The starting design is a nanobody set against the single-stranded DNA-binding protein from the PVC group of bacteria.

Target: MASLNKVYLIGNLTRKPELRYTPSGTPVAEFGLAVNRHYTTSGGEKRRDTCFVEVTVWRNKAELCYEHLDKGSPIFIEGRLELDTWETRNGERRSKLRVVADNLQLLSKNDKRNSDDDADMDYDEVDEEQKED

Starting nanobody: EVQLVESGGGLVQPGGSLRLSCAASGSTISKYRVAWYRQAPGKGRELVAGILIKGGTFYADSVKGRFTISRDNAKNTLYLQMNSLRPEDTAVYYCAFTDTSWNSNDGKDYWGQGTLVTVSS

Co-folded model of the target and the binder:
């Protein structure tokens, strides 16, 4: 029986990650992600849509998100969809998709030094970390 | 390699205090997310308290206000001050250092051997 549930996203955080711990001590972080889509209409006009997604991160990477990310931070996410389902007080069934991250990668914030989009990809290399011997 | 040695456990009456220490060698404590865990007989291991790499502290609800985690980078040592001890705090206490790299699929954990704390009248 074959199945696949994978999502890849690049976007910007809509808020500072909220960090909490389960009773057993497992870290979990939650935040929103804004994912833009750029397209051109049949009339040649350029448009932008934004998709908003809730992201959950577990374990050590949850703490990393809390420490390193803020509203507006760009991030790459590899994860999976999970559906949360519950009933309201009126007995109505509600559901919400969220992305649970399997892997994440910090991306560079836009560098004001030069502001063209390619410069973000060029800037920076900080020198390599000094290695232990 | 990172090596961790806990000390300071023992037998204490309810309401008493103990201070646990975790001495690290083989790397510097400031590079890691550091934490204390405990495991009571027949139960799973649970988080007690920790310090994130950037210094934020966190505590299990069951120990807030009674336990204080701290570290001394110059001595390369992690501490847990335990006050107002209760019988339910009885457990083996472990220190753990976690390498929290973004490039790792999961963080590498380093664990000590544990120190027993018994709270009993």
């Amino acid at each position: 029986m074959a199945s696949l549930n994978k999502v890849y996203l690049i976007g910007n955080l809509t808020r500072k990650p909220e960090l909490r711990y389960t009773p057993s001590g497992t870290p979990v972080a939650e935040f929103g992600l804004a994912v833009n889509r750029h397209y051109t209409t049949s009339g040649g006009e350029k448009r932008r849509d934004t998709c908003f997604v809730e992201v959950t991160v577990w374990r050590n990477k949850a703490e990393l998100c809390y420490e390193h990310l803020d509203k507006g931070s760009p991030i790459f996410i590899e994860g999976r969809l999970e559906l949360d389902t519950w009933e309201t007080r009126n007995g109505e069934r509600r559901s919400k998709l969220r992305v649970v991250a399997d892997n994440l990668q910090l991306l560079s914030k836009n560098d004001k030094r030069n502001s063209d989009d390619d410069a973000d990809m060029d800037y920076d290399e900080v020198d390599e970390e000094q290695k232990e011997d | 390699e990172v090596q961790l040695v806990e000390s300071g456990g023992g037998l204490v009456q309810p309401g008493g205090s103990l201070r646990l220490s975790c001495a690290a060698s083989g790397s510097t404590i400031s590079k890691y997310r550091v934490a204390w865990y405990r495991q009571a007989p027949g139960k799973g291991r649970e988080l007690v308290a920790g310090i994130l790499i950037k210094g934020g502290t966190f505590y299990a609800d069951s120990v807030k206000g009674r336990f204080t985690i701290s570290r001394d980078n110059a001595k390369n040592t992690l501490y847990l001050q335990m006050n107002s001890l209760r019988p339910e705090d009885t457990a083996v206490y472990y220190c753990a250092f976690t390498d929290t790299s973004w490039n790792s699929n999961d963080g590498k954990d380093y664990w000590g051997q544990g120190t027993l704390v018994t709270v009993s009248s």

Residues are numbered sequentially along each chain, not by an antibody scheme. All structures and binding outcomes here are computed predictions, and none comes from an experiment.

The nanobody sits on a target helix running from Asn60 to His68. Arg33 in CDR1 forms a salt bridge with the helix's Glu63, while Leu52, Ile53 and Lys54 in CDR2 gather around its Glu67. In CDR3, Thr100 rests on the helix and Trp102 lies between it and a neighboring strand. Framework Leu47 and CDR2 Phe58 meet the target's Tyr21. Every swap is in the nanobody, and the residues it touches are the target's. Each mutant is compared with the parent, the best design so far.

The first mutant combines Trp102Thr and Asn105His. Trp102 packs against Leu64, Cys65, His68, Leu104 and Leu106, while Asn105 grazes Lys61 and the target's Asn103. The modelled interaction gets weaker. Thr102 finds no steady contact, His105 skims Asn60 and Lys61, and the nanobody shifts, forming a backbone hydrogen bond from Leu47 to the target's Pro23. Threonine is probably too small for this largely hydrophobic patch.

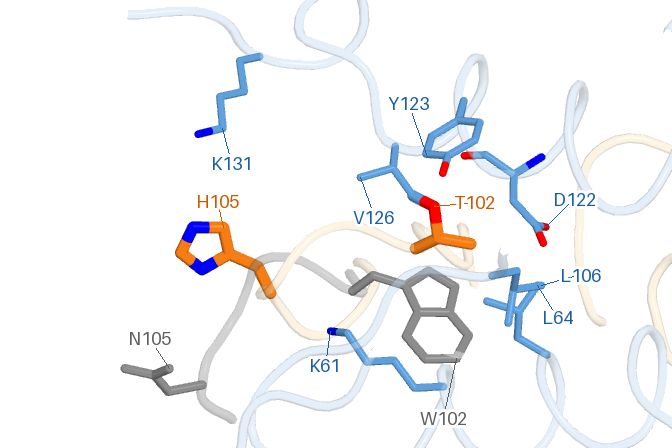
Trp102Thr and Asn105His near target Lys61, Leu64 and Leu106, with old side chains gray, new ones orange and target residues blue. Throughout, dashed lines are the polar contacts of just the one model drawn; the text counts only contacts that most of the models share.

Trp102Phe and Asn105Met revisit those positions, putting a smaller ring on the same patch. The calculation strongly disfavors the pair and yields no reliable pose. Phenylalanine may lack tryptophan's reach, though the methionine could also be responsible.

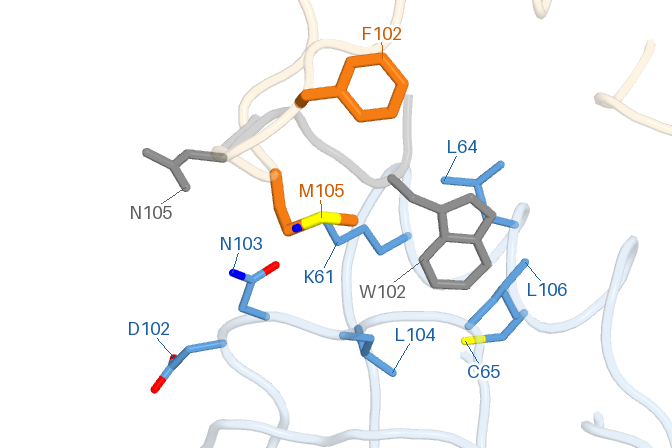
Trp102Phe and Asn105Met laid onto the parent's pose, near target Lys61, Leu64, Cys65 and Leu106.

Next come Ile53Pro, Thr100Tyr and Asn103Tyr. Ile53 makes a backbone hydrogen bond to Glu67, Thr100 touches Asn60 and Leu64, and the nanobody's Asn103 has no steady partner. The modelled interaction is essentially unchanged, so the parent stays. Pro53 trades the hydrogen bond for packing on Glu67, Tyr100 keeps only Leu64, and Tyr103 stays free.

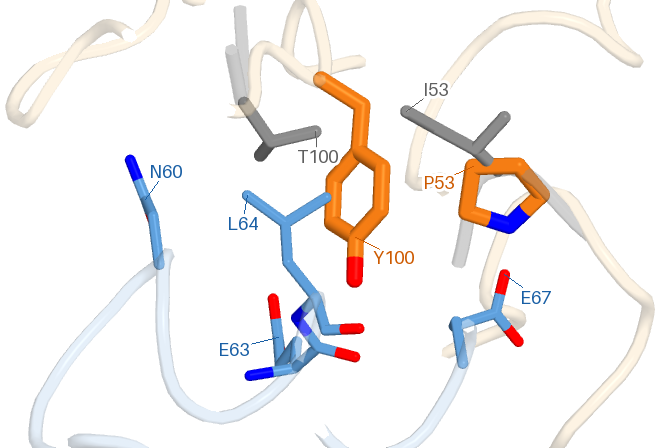
Thr100Tyr and Ile53Pro beside target Asn60, Glu63, Leu64 and Glu67.

Leu52His, Lys54Arg and Phe58Tyr all alter CDR2. Leu52 lies against Glu63, Tyr66 and Glu67, Lys54 packs on and hydrogen-bonds with Glu67, and Phe58 leans on Tyr21. The modelled interaction gets much weaker. With no dependable pose, the cause is uncertain, but a polar ring may fit poorly where leucine covered the helix.

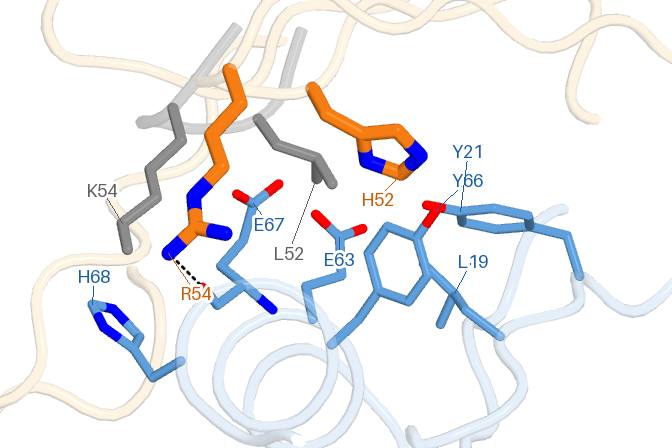
Leu52His and Lys54Arg with target Tyr21, Glu63, Tyr66 and Glu67.

Leu52Lys and Phe58Trp put a charge at the helix contact and a larger ring at the Tyr21 contact. This mutant is also heavily disfavored by the calculation, and its placement is unresolved. Lysine might seem a match for the nearby glutamates, but any attraction appears not to offset lost leucine packing or the bulkier ring.

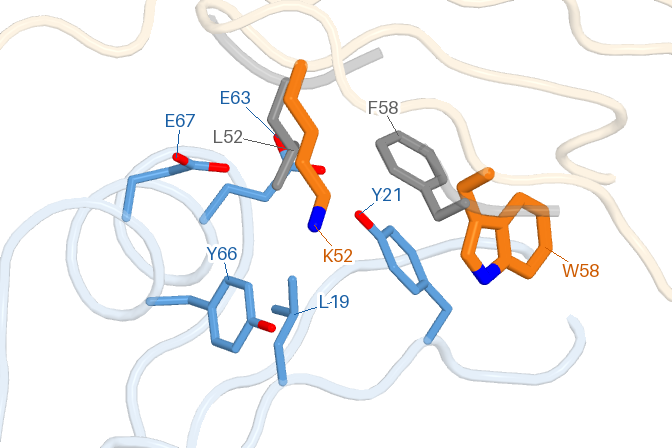
Leu52Lys and Phe58Trp near target Tyr21, Glu63, Tyr66 and Glu67.

Lys54Arg and Phe58Tyr return, at the Glu67 and Tyr21 contacts, alongside Gly107Leu, whose glycine just brushes Asn60. The modelled interaction weakens, again without a trustworthy pose. Even conservative swaps may disturb hydrogen-bond geometry or packing, although leucine could instead be straining CDR3.

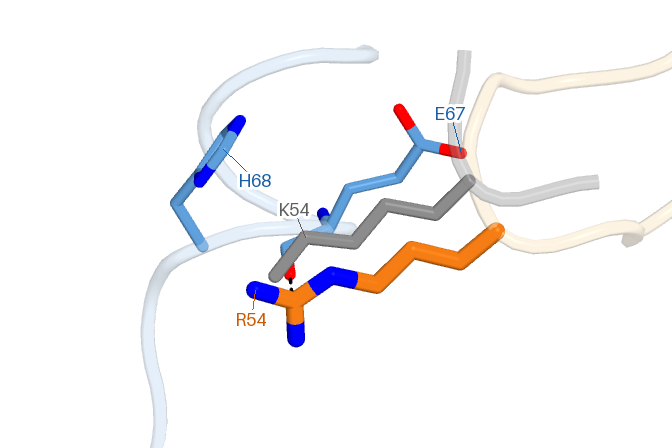
Lys54Arg next to target Glu67 and His68.

Arg33Ile removes the charge that pairs with Glu63, and Asn105Gln lengthens a residue that only grazes the target. The calculation disfavors them by a wide margin and settles on no clear pose. The lost salt bridge is the likelier cause, since isoleucine offers a carboxylate nothing to bond with.

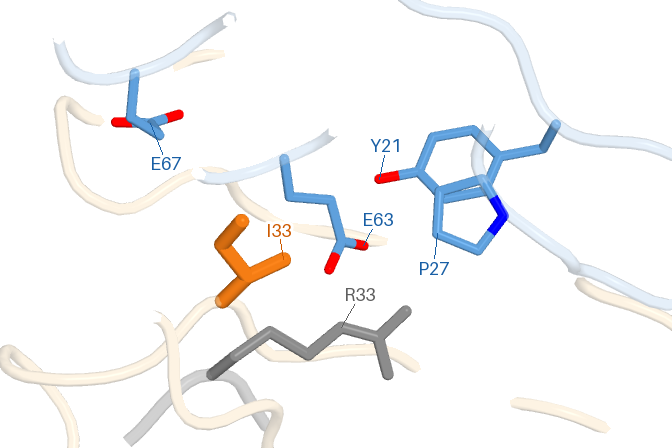
Arg33Ile among target Tyr21, Pro27, Glu63 and Glu67.

Another mutant carries Ser27Arg, Leu52Val and Ile53Thr. Ser27 has no steady contact, while the other two sit on the helix and share Glu67. The modelled interaction becomes far weaker, and the pose is uncertain. Valine may be too short to span Glu63, Tyr66 and Glu67, but its effect is not isolated.

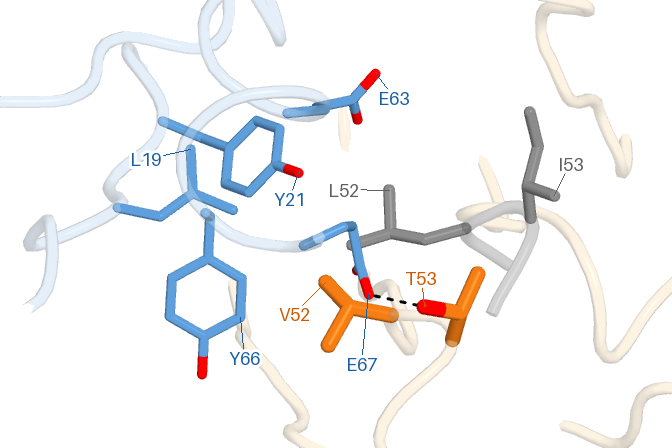
Leu52Val and Ile53Thr facing target Glu63, Tyr66 and Glu67.

Gly56Ser, Thr100Leu and Ser101Asn follow. Gly56 has no regular partner, Thr100 rests on Asn60 and Leu64, and Ser101 skims Leu64. The modelled interaction gets stronger, and this mutant becomes the parent. Leu100 keeps the same partners, Ser56 brushes Tyr66, and Asn101 still only skims Leu64. Leucine plausibly suits the hydrophobic Leu64 better than threonine does, though the three swaps share the credit.

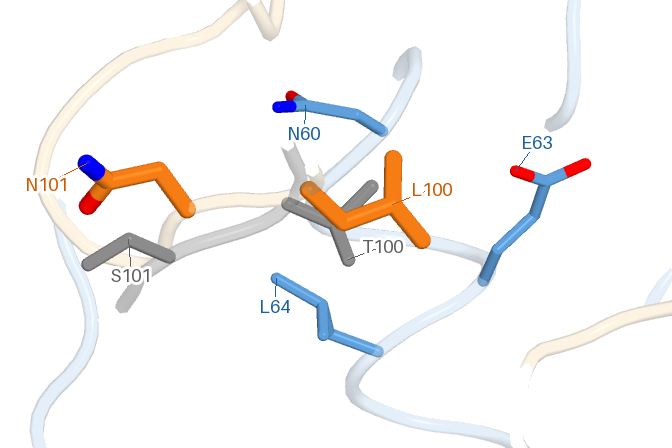
Thr100Leu and Ser101Asn by target Asn60, Glu63 and Leu64.

Asp99Glu, Asn103Glu and Gly107Pro change CDR3, where only the glycine of these three touches the target, faintly, at Asn60. The calculation favors the set, and all three are carried forward. Pro107 packs on Asn60 and the nanobody's Asn101 gains a backbone hydrogen bond to it, while Leu47 leaves Tyr21. Neither glutamate makes steady contact. Proline may add surface while stiffening the loop.

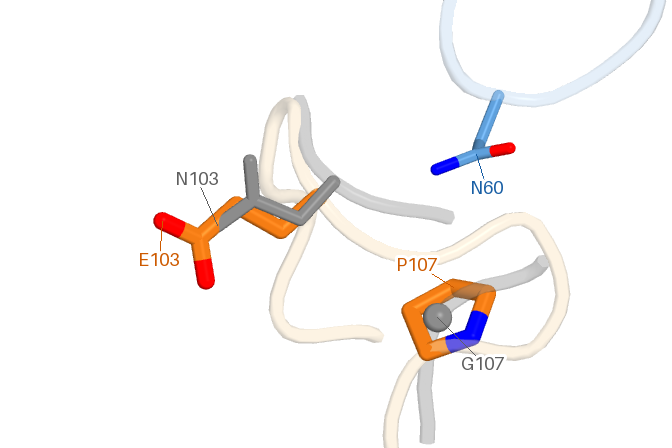
Gly107Pro and Asn103Glu with target Asn60.

Ile53Pro reappears, replacing the residue whose backbone bonds to Glu67, together with Asp109Glu at a position without steady contact. The modelled interaction strengthens, making this the new parent. Pro53 packs on Glu67, Glu109 stays free, and the nanobody's Asn105 loses packing on Arg59. The contacts do not explain the gain, and the earlier mutant containing this proline was neutral.

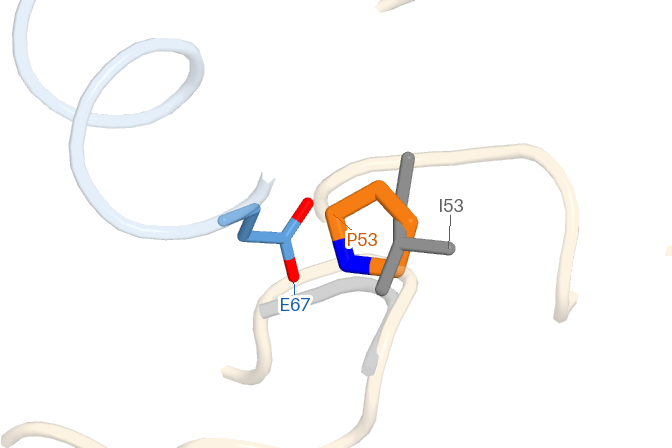
Ile53Pro against target Glu67.

Lys54Tyr, Gly55Ala and Phe58His alter the lysine bonded to Glu67, a glycine that grazes it, and the ring on Tyr21. This combination is disfavored by the calculation. Tyr54 keeps its backbone bond and packs on Glu67 and His68, but the hydrogen bond to Glu67's backbone disappears. Ala55 still only grazes Glu67, His58 adds a hydrogen bond to Tyr21, and Leu47 bonds to Pro23 through the backbones. These additions may not repay the loss of a positive charge beside Glu67.

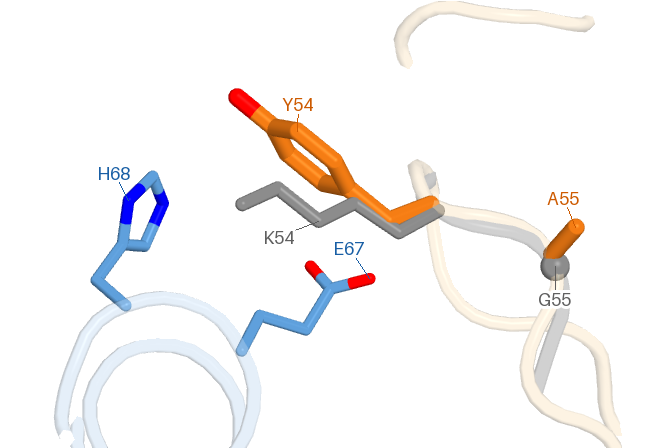
Lys54Tyr and Gly55Ala beside target Glu67 and His68.

Leu52Met and Phe58Tyr change the helix and Tyr21 contacts, joined by Thr98Lys, whose threonine has no steady partner. The modelled interaction gets much weaker. Met52 loses Tyr66, while Tyr58 stays on Tyr21. Lys98 forms a salt bridge with Glu63 and Leu100 reaches it too, but Arg33 stops packing there and Leu47 leaves Gly25. The new salt bridge may crowd an existing partner.

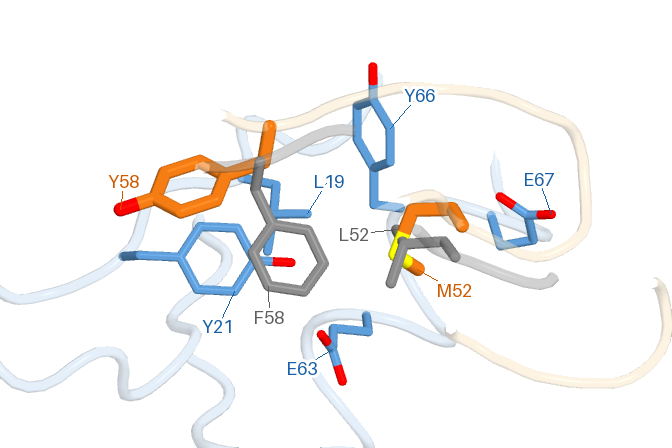
Leu52Met and Phe58Tyr near target Tyr21, Glu63, Tyr66 and Glu67.

Leu52Thr, Asn101Thr and Trp102Tyr come next. Leu52 covers the helix, Asn101 skims Lys61 and Leu64, and Trp102 fills its patch, now with a backbone hydrogen bond to Lys61. The calculation sharply disfavors this mutant. Thr52 hydrogen-bonds to Glu67 but abandons Glu63 and Tyr66, and Pro53 loses Glu67. Thr101 bonds through its backbone to Asn60. Tyr102 hydrogen-bonds to His68 and the Leu64 backbone, but loses Cys65 and Lys61. New polar bonds seem a poor exchange for close packing.

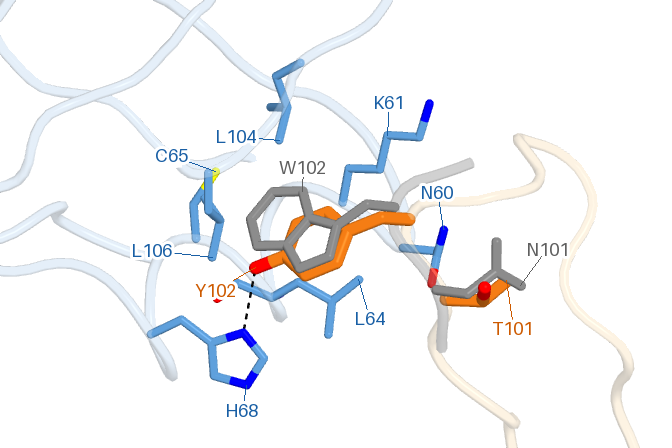
Trp102Tyr and Asn101Thr among target Asn60, Lys61, Leu64, Cys65, His68 and Leu106.

Phe58Leu replaces the ring on Tyr21, and Leu100Phe enlarges the residue on Asn60 and Leu64. The modelled interaction is weaker. Leu58 still meets Tyr21, while Phe100 leaves Asn60 for Glu63, Leu64 and Glu67. Trp102 gains packing on Lys61 and a hydrogen bond to His68, but Pro53 loses Glu67. The larger ring may nudge CDR2 aside, or leucine may match Tyr21 less well.

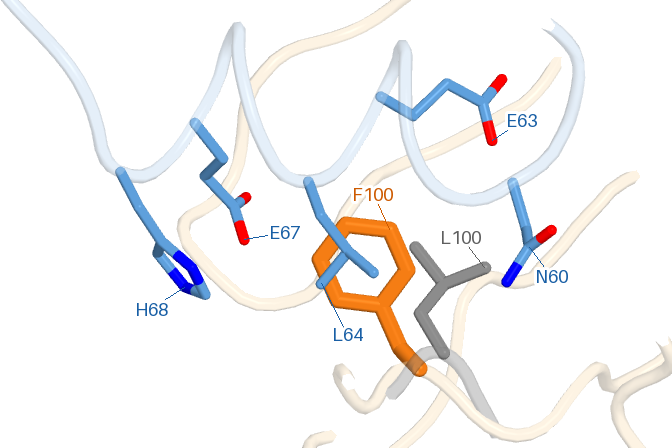
Leu100Phe with target Asn60, Glu63, Leu64 and Glu67.

The best design carries Ile53Pro, Gly56Ser, Asp99Glu, Thr100Leu, Ser101Asn, Asn103Glu, Gly107Pro and Asp109Glu. The calculation favors it far above the start, with moderate confidence in its interface.

Final nanobody: EVQLVESGGGLVQPGGSLRLSCAASGSTISKYRVAWYRQAPGKGRELVAGILPKGSTFYADSVKGRFTISRDNAKNTLYLQMNSLRPEDTAVYYCAFTELNWESNDPKEYWGQGTLVTVSS

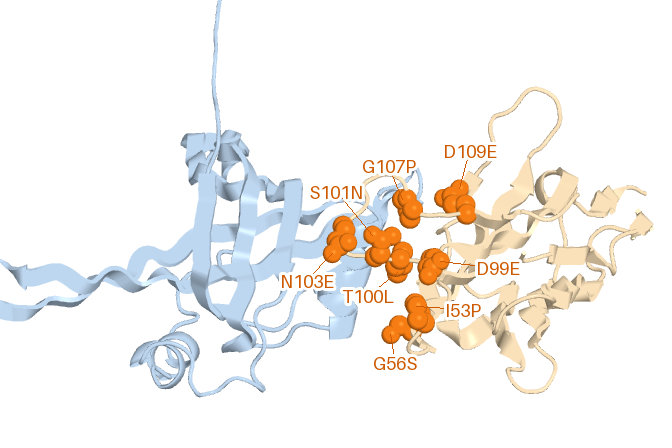
The final complex, with the target pale blue, the nanobody pale orange and side chains that differ from the start as orange spheres.

For this target, the predictions favor a binder that covers the Asn60 to His68 helix closely. They favor tryptophan at nanobody position 102 for the patch around the target's Leu64, Cys65, Leu104 and Leu106, and leucine at 52 across Glu63, Tyr66 and Glu67. Arg33 and Lys54 supply positive partners for the target's Glu63 and Glu67, and Phe58 a plain aromatic ring for Tyr21. The favored mutants add leucine at 100 against Leu64, and prolines at 53 and 107 against Glu67 and Asn60.

The predictions argue against smaller residues at 102, replacing Leu52 or Phe58, removing the charges at 33 and 54, and crowding Glu63 with another cation. Since swaps always came in groups, each preference is an inference. Across these mutants, extra hydrogen bonds or salt bridges do not rescue the modelled interaction when established contacts are lost.